The target is peptidyl-tRNA hydrolase: MEREIVQYHIVNSDLIKAYNVPSSKMSVQIGHGCTIIAVEYGHTNLFKEWYGERGNKQKKIVLRGKEKELNKLIELGAIPVYDNGINHVPPGSMTEVVFPPMPKEEAPKIIKRLQIYNG

The starting binder is a nanobody: QVQLVESGGGLVQPGGSLRLSCAASGFEFRYVNTGWFRQDPGKEREFVAALIGGDGDTAYADSVKGRFTISRDNAKNTLYLQMNNPKPEDTAVYYCARIRLPRRDDFLKNVKYWGQGTQVTVSS

This is the structural model for those sequences.
Amino acid sequence: MEREIVQYHIVNSDLIKAYNVPSSKMSVQIGHGCTIIAVEYGHTNLFKEWYGERGNKQKKIVLRGKEKELNKLIELGAIPVYDNGINHVPPGSMTEVVFPPMPKEEAPKIIKRLQIYNG
Amino acid sequence: QVQLVESGGGLVQPGGSLRLSCAASGFEFRYVNTGWFRQDPGKEREFVAALIGGDGDTAYADSVKGRFTISRDNAKNTLYLQMNNPKPEDTAVYYCARIRLPRRDDFLKNVKYWGQGTQVTVSS
């Protein structure tokens, strides 16, 4: 394996705190993010490499961030994921943002300062 | 604030070459999808070339394949269109753009930000 390629997810910690969103529901939102990236980026060389070339095994890293940070990540290329099924959460709330697969060493600096989402 | 500023347009002879540049502020080309479009007076803008963030995959309109090359310089945060062997039908205003999604048949619908445009005229 020559370089580490990672799909980054950043869950909305403001939303989780405000509505006490359980990790089981956030897991579904991460799944939505994976689906979006596969549909929109599955044809790209970096996605194909991440998916199974050169020993890659679809590594994902799930971080947490405040909504302000997620908005900055969107401007850096992340794709927002919105909810339509979490109890007591306003419809259309942004639950996470997800990047297409990228080399870990090329990740924006803001990603390196975010904490791991551990439920 | 996001800005895209094109430069390098002008008059070129058929068979010559011209390089367009696009300087960006508010985002980095290396992370996002971008492209070049062009417009004849009275017509819709049409896709010319796209460059995918990250690995730099490219896509080209059939009319320019083999003649035009899209590229970027990440250190200068600048996108380029190298126009080799231009033809009179390449005469248009050329626009730099940031694109949300990398699907070719949706590029125009996926433009997030437009530049101001630069005129290219290929003499007959």
């Amino acid at each position: 394996m020559e370089r580490e390629i990672v799909q980054y997810h950043i869950v909305n910690s403001d939303l989780i705190k405000a509505y006490n969103v359980p990790s089981s529901k956030m897991s579904v939102q991460i799944g939505h993010g994976c689906t979006i990236i596969a549909v929109e980026y599955g044809h790209t060389n970096l996605f194909k490499e991440w998916y199974g070339e050169r020993g890659n095994k679809q590594k994902k890293i799930v971080l947490r961030g405040k909504e302000k940070e997620l908005n900055k990540l969107i401007e850096l290329g992340a794709i927002p994921v919105y909810d339509n099924g979490i109890n007591h959460v306003p419809p259309g709330s942004m639950t996470e943002v997800v990047f297409p697969p990228m080399p870990k060493e090329e990740a924006p600096k803001i990603i390196k300062r975010l904490q791991i989402y551990n439920g | 604030q996001v800005q895209l500023v094109e430069s390098g347009g002008g008059l070129v002879q058929p068979g010559g070459s011209l390089r367009l540049s696009c300087a960006a502020s508010g985002f980095e080309f290396r992370y996002v999808n971008t492209g070049w479009f062009r417009q004849d007076p009275g017509k819709e803008r049409e896709f010319v070339a796209a460059l995918i963030g990250g690995d730099g995959d490219t896509a080209y309109a059939d009319s320019v394949k083999g003649r035009f090359t899209i590229s970027r310089d990440n250190a200068k945060n600048t996108l380029y269109l190298q126009m080799n062997n231009p033809k009179p039908e390449d005469t248009a205003v050329y626009y730099c753009a940031r694109i949300r999604l990398p699907r070719r048949d949706d590029f125009l619908k996926n433009v997030k930000y437009w530049g101001q445009g630069t005129q290219v005229t290929v003499s007959s």

The site is largely helical, taking in the target's Glu40 to Leu46, a stretch around Glu75 and another around Glu106. The binder reaches it with all three binding loops, CDR1, CDR2 and CDR3. Numbering runs sequentially along each chain, not by an antibody scheme.

All structures and binding effects here are computed, not measured. Each mutant is made from the reference, the best design so far, and compared with it.

## Mutant 1: Asn33

Is methionine in place of the binder's Asn33 an improvement on the starting design?

Prediction: No, it is a step backward. This CDR1 asparagine hydrogen-bonds to the target's Tyr41, a role that nonpolar methionine is unlikely to fill. The mutant cannot be placed reliably on the target, so its contacts are unknown.

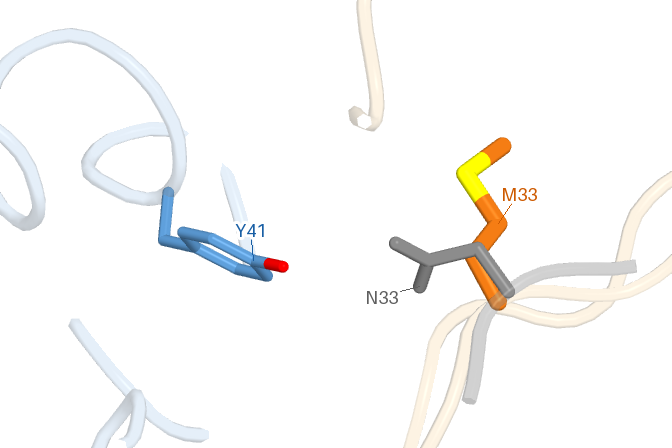
Methionine (orange) in place of Asn33 (gray), with the target's Tyr41 (blue). The close-ups each come from a single predicted structure, whose polar contacts are dashed; the text follows the consensus of the predictions, so the two can differ.

## Mutant 2: Arg104

Does the binder lose affinity with proline in place of Arg104?

Prediction: No, it gains modelled affinity and becomes the reference. The CDR3 arginine has no lasting partner on the target, whereas proline rests against the target's His43 and may stiffen the loop. The binder's Asp57 and Leu101 also gain contact with the target's Thr44 and Ile79, respectively, although its Asp55 loses a hydrogen bond to the target's Leu46 backbone.

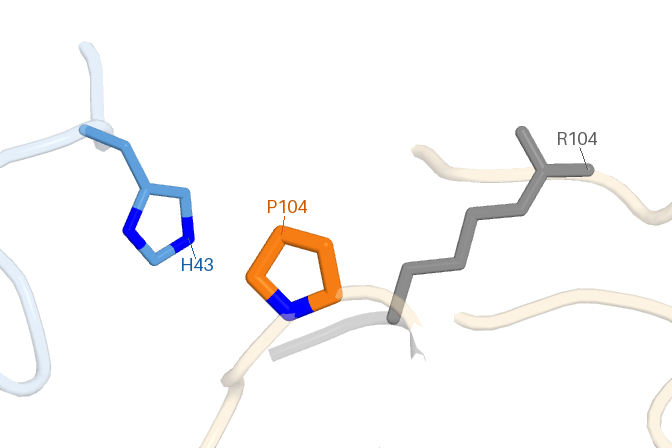
Proline in place of Arg104, with the target's His43.

## Mutant 3: Gly54

With leucine in place of Gly54, does the binder gain or lose affinity?

Prediction: It gains computed affinity, and the swap joins Pro104 in the reference. The CDR2 glycine only grazes the target's Leu46. Leucine lies against the target's Met102 and Glu106, probably burying surface that glycine leaves open. The binder's Asp57 loses its contact with the target's Thr44.

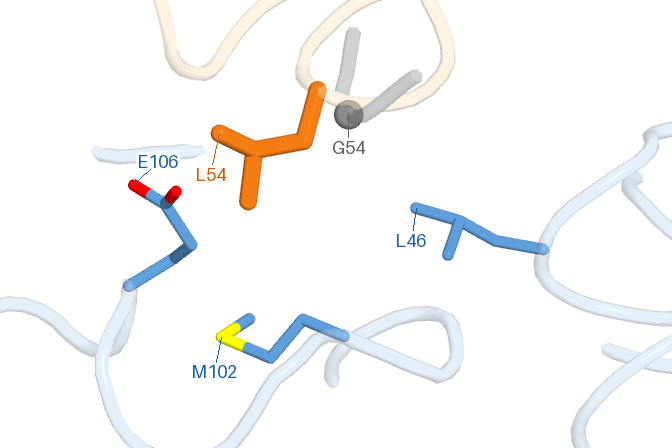
Leucine in place of Gly54, with the target's Leu46, Met102 and Glu106.

## Mutant 4: Arg30

In which direction does tryptophan in place of the binder's Arg30 push binding?

Prediction: Sharply downward. This CDR1 arginine forms a salt bridge, a pairing of opposite charges, with the target's Glu106, while tryptophan finds no stable contact. Either the lost charge or the bulky ring could be responsible.

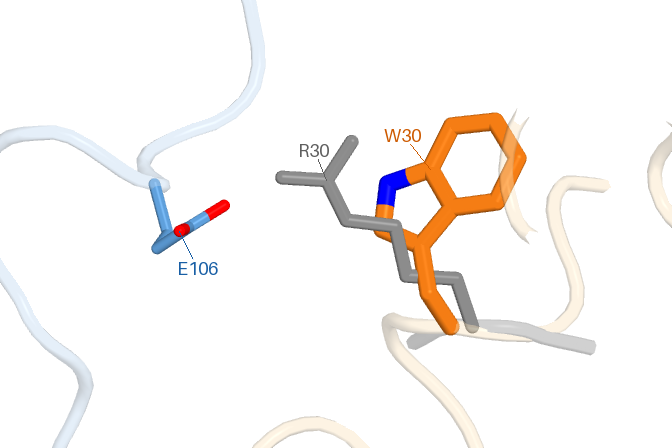
Tryptophan in place of Arg30, with the target's Glu106.

## Mutant 5: Asp55

True or false: isoleucine in place of Asp55 costs the binder some binding?

Prediction: True, and the expected loss is large. Both side chains sit against the target's Leu46, but in this comparison the CDR2 aspartate also hydrogen-bonds to that residue's backbone. Isoleucine makes no such bond, suggesting that nonpolar contact alone is insufficient here.

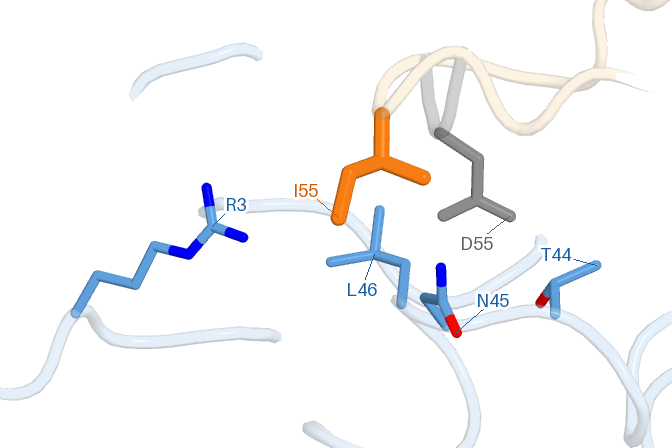
Isoleucine in place of Asp55, with the target's Arg3, Thr44, Asn45 and Leu46.

## Mutant 6: Tyr113

Is arginine in place of the binder's Tyr113 likely to strengthen binding?

Prediction: No, it is probably neutral, so tyrosine stays. A hydrogen bond from this CDR3 position to the target's Glu75 becomes a salt bridge, while the binder's Pro102 loses contact with the target's Glu40. The binder's Arg98 and Lys112 already pair with Glu75, so another positive charge may add little.

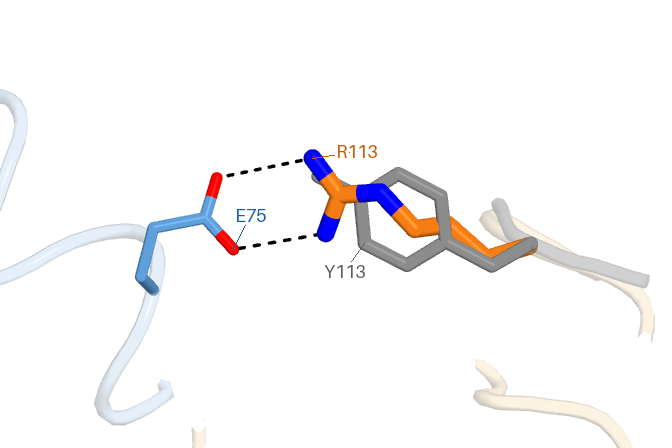
Arginine in place of Tyr113, with the target's Glu75.

## Mutant 7: Arg100

Does glycine in place of the binder's Arg100 improve on the reference?

Prediction: No, modelled binding weakens. Either residue only brushes the target's Tyr41 and Ile79, but the mutant loses the salt bridge between the binder's Lys112 and the target's Glu75. Flexible glycine may loosen CDR3, disturbing a contact farther along the loop.

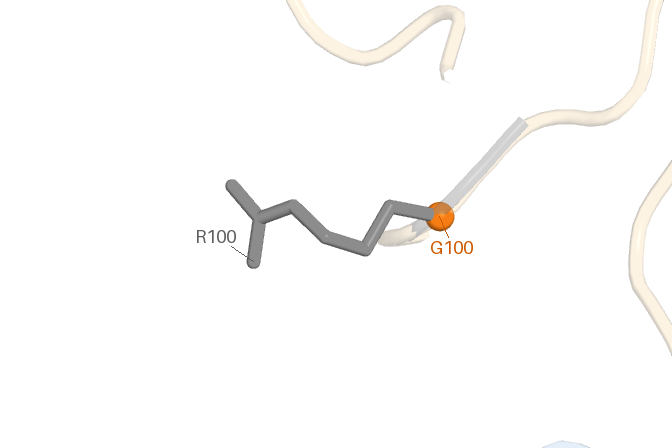
Glycine in place of Arg100, with no target residue near enough to show.

## Mutant 8: Arg30

Does the binder lose affinity with lysine in place of Arg30?

Prediction: No, computed affinity is preserved. Lysine, also long, flexible and positive, keeps the salt bridge to the target's Glu106. With nothing gained, the reference retains arginine.

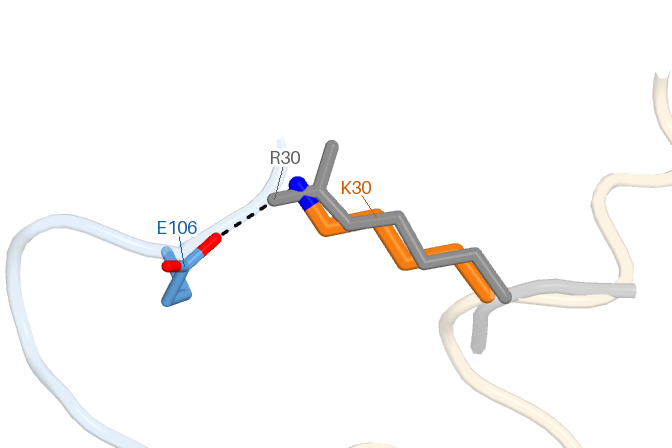
Lysine in place of Arg30, with the target's Glu106.

## Mutant 9: Pro102

Does isoleucine in place of the binder's Pro102 raise or lower affinity?

Prediction: It lowers expected affinity greatly. This CDR3 proline nestles against the target's Glu40, Tyr41 and His43, and its backbone hydrogen-bonds to His43. Isoleucine still meets both rings but loses the Glu40 contact and the hydrogen bond. Proline's rigidity plausibly holds the backbone where that bond can form.

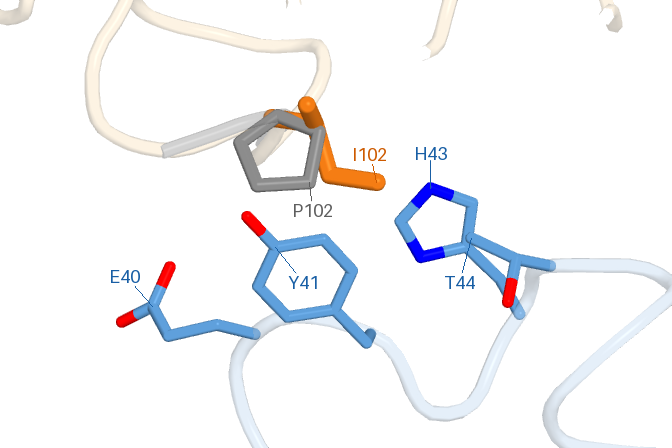
Isoleucine in place of Pro102, with the target's Glu40, Tyr41, His43 and Thr44.

## Mutant 10: Ile52

Which way does binding move with alanine in place of the binder's Ile52?

Prediction: Downward. The CDR2 isoleucine leans on the target's Thr44, which alanine seems too short to reach. The binder's Asp57 also loses its hydrogen bond to the target's Asn45 backbone, and its Pro102 slips off the target's Glu40, so the larger side chain may help seat the surrounding interface.

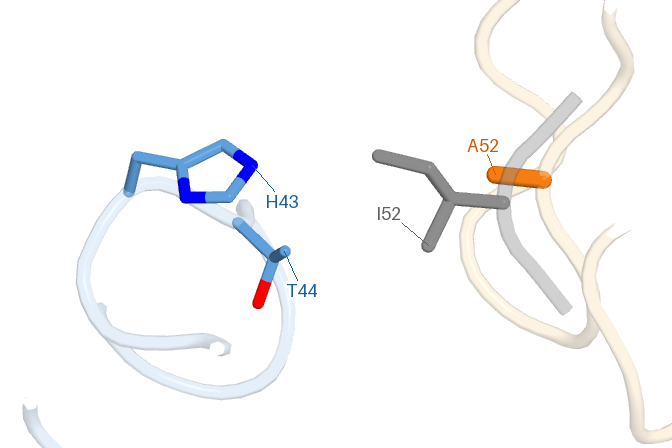
Alanine in place of Ile52, with the target's His43 and Thr44.

## Mutant 11: Arg98

True or false: tyrosine in place of the binder's Arg98 sacrifices some binding?

Prediction: False; modelled binding is retained, and the reference stands. This CDR3 arginine lies along the target's Glu75, pairs with its charge and hydrogen-bonds to the backbones of Ile74 and Glu75. Tyrosine keeps only the Ile74 bond, and the binder's Asp57 loses its bond to the target's Asn45 backbone. New contact between the binder's Val32 and the target's Leu76 may compensate.

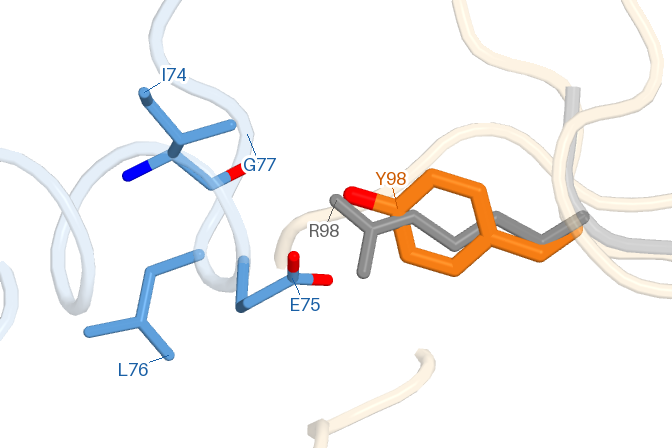
Tyrosine in place of Arg98, with the target's Ile74 through Gly77.

## Mutant 12: Tyr31

Is glycine in place of the binder's Tyr31 likely to strengthen binding?

Prediction: No, it probably weakens it severely. The CDR1 tyrosine fits against the target's Leu76 and Pro108 and hydrogen-bonds to the Glu106 backbone. Glycine, lacking a side chain, merely skims the target's Leu76 and Gly77. Renewed contact between the binder's Asp57 and the target's Thr44 apparently cannot make up the difference.

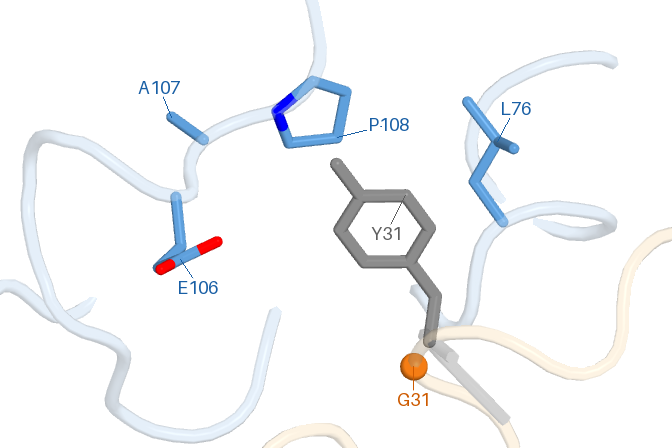
Glycine in place of Tyr31, with the target's Leu76 and Glu106 through Pro108.

## Mutant 13: Tyr31

Is valine in place of the binder's Tyr31 an improvement over the reference?

Prediction: No, it is a long step backward. Valine maintains contact with the target's Leu76 but misses Pro108 and the bond to Glu106. A small hydrophobic side chain appears to do only part of tyrosine's job.

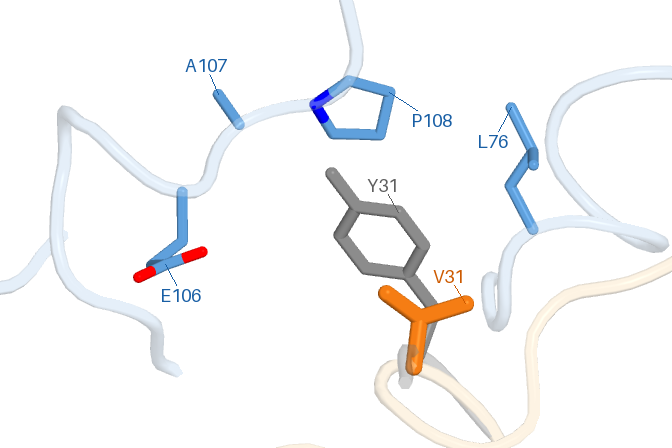
Valine in place of Tyr31, with the target's Leu76 and Glu106 through Pro108.

## Mutant 14: Tyr31

Does the binder lose affinity with lysine in place of Tyr31?

Prediction: Yes, computed affinity falls steeply. The mutant's position on the target is too uncertain to assign contacts. Lysine has length but no ring, and its charge would probably sit poorly beside the target's nonpolar Leu76 and Pro108.

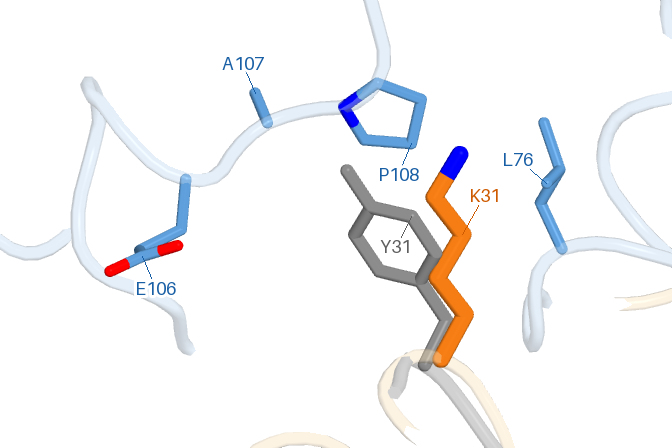
Lysine in place of Tyr31, overlaid on the reference's pose, with the target's Leu76 and Glu106 through Pro108.

## Mutant 15: Arg98

With tryptophan in place of Arg98, does the binder gain or lose affinity?

Prediction: Neither; expected affinity is conserved, and arginine stays. Tryptophan rests on the target's Glu75 without arginine's salt bridge or hydrogen bonds, and the binder's Asp57 again loses its bond to the target's Asn45 backbone. The binder's Val32 and Asp55 now meet the target's Leu76 and Thr44, respectively. As with tyrosine, added packing may offset lost polar contacts.

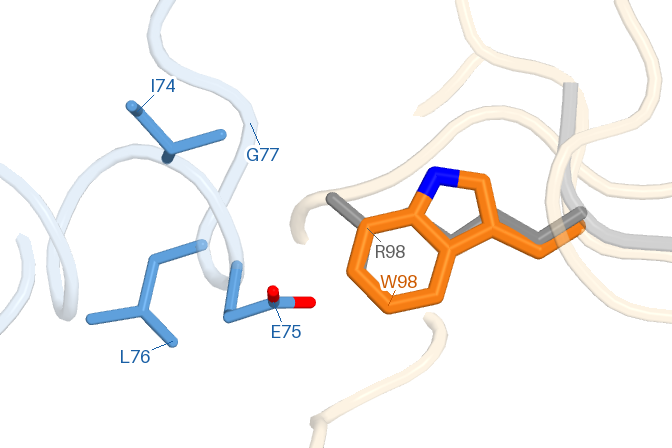
Tryptophan in place of Arg98, with the target's Ile74 through Gly77.

## Mutant 16: Arg30

In which direction does isoleucine in place of the binder's Arg30 push binding?

Prediction: Nowhere; it stays put, as does the reference. Isoleucine gives up the salt bridge and scarcely reaches the target's Glu106. The bridge therefore looks dispensable, and tryptophan's penalty here more likely comes from size or shape than from lost charge.

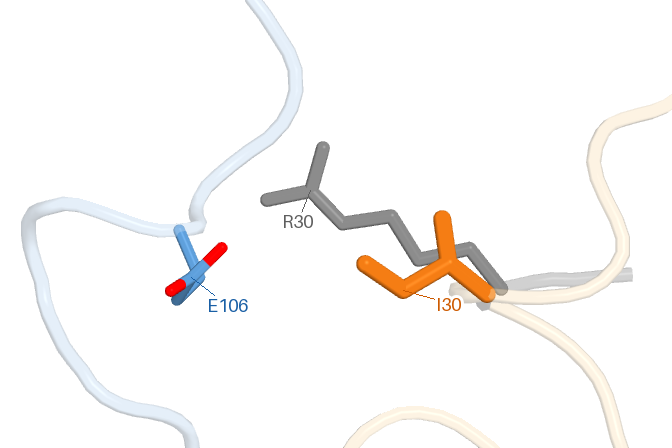
Isoleucine in place of Arg30, with the target's Glu106.

## Mutant 17: Phe107

True or false: tryptophan in place of Phe107 costs the binder some binding?

Prediction: False; modelled binding improves, and this mutant becomes the reference. Neither aromatic residue at this CDR3 position touches the target consistently, so the contacts do not explain the gain.

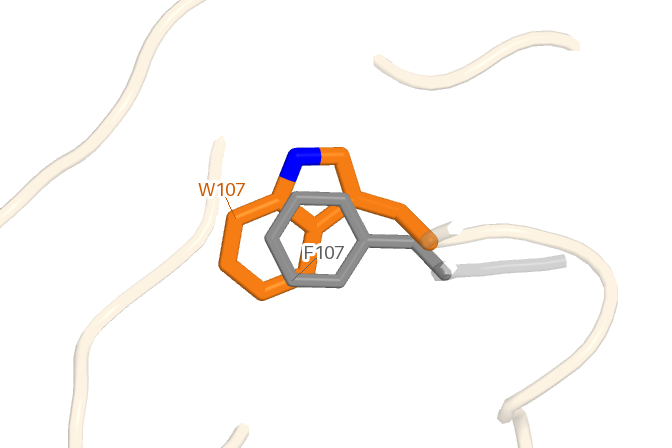
Tryptophan in place of Phe107, with no target residue near enough to show.

## The design and its lessons

The best design carries leucine in place of Gly54, proline in place of Arg104 and tryptophan in place of Phe107. It is predicted to bind far better than the starting nanobody, and its interface is modelled with confidence.

Its sequence is: QVQLVESGGGLVQPGGSLRLSCAASGFEFRYVNTGWFRQDPGKEREFVAALIGLDGDTAYADSVKGRFTISRDNAKNTLYLQMNNPKPEDTAVYYCARIRLPRPDDWLKNVKYWGQGTQVTVSS

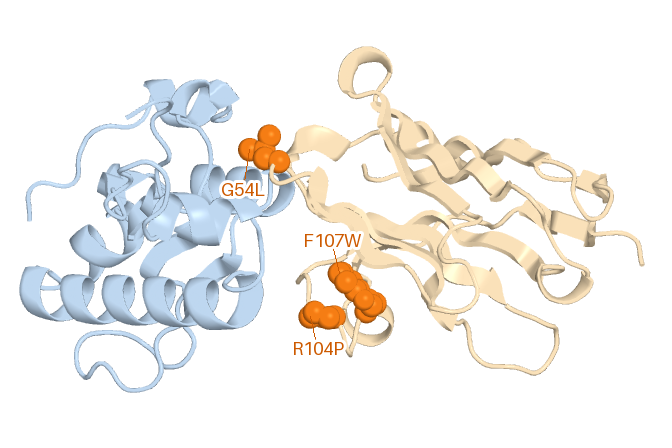
The whole final complex, with the target pale blue, the binder pale orange and the swapped side chains as orange spheres.

In CDR1, the predictions favor tyrosine at 31, which spans the target's Leu76 and Pro108 and bonds to its backbone, and polar asparagine at 33, facing the target's Tyr41. In CDR2, they favor sizeable hydrophobic side chains at 52 and 54, against the target's Thr44 and Met102, beside a hydrogen-bonding aspartate at 55. In CDR3, they favor prolines at 102 and 104 against the target's His43, and tryptophan at 107 for reasons that remain unclear.

The charge pairs tested appear more forgiving. Binder position 30 accepts arginine, lysine or isoleucine, 98 accepts arginine, tyrosine or tryptophan, and an added positive charge at 113 brings no predicted gain. The swaps to avoid most are glycine, valine or lysine at 31, tryptophan at 30, and isoleucine at 55 or 102, followed by methionine at 33, alanine at 52 and glycine at 100. Overall, the predictions favor close packing and well-placed hydrogen bonds over extra salt bridges.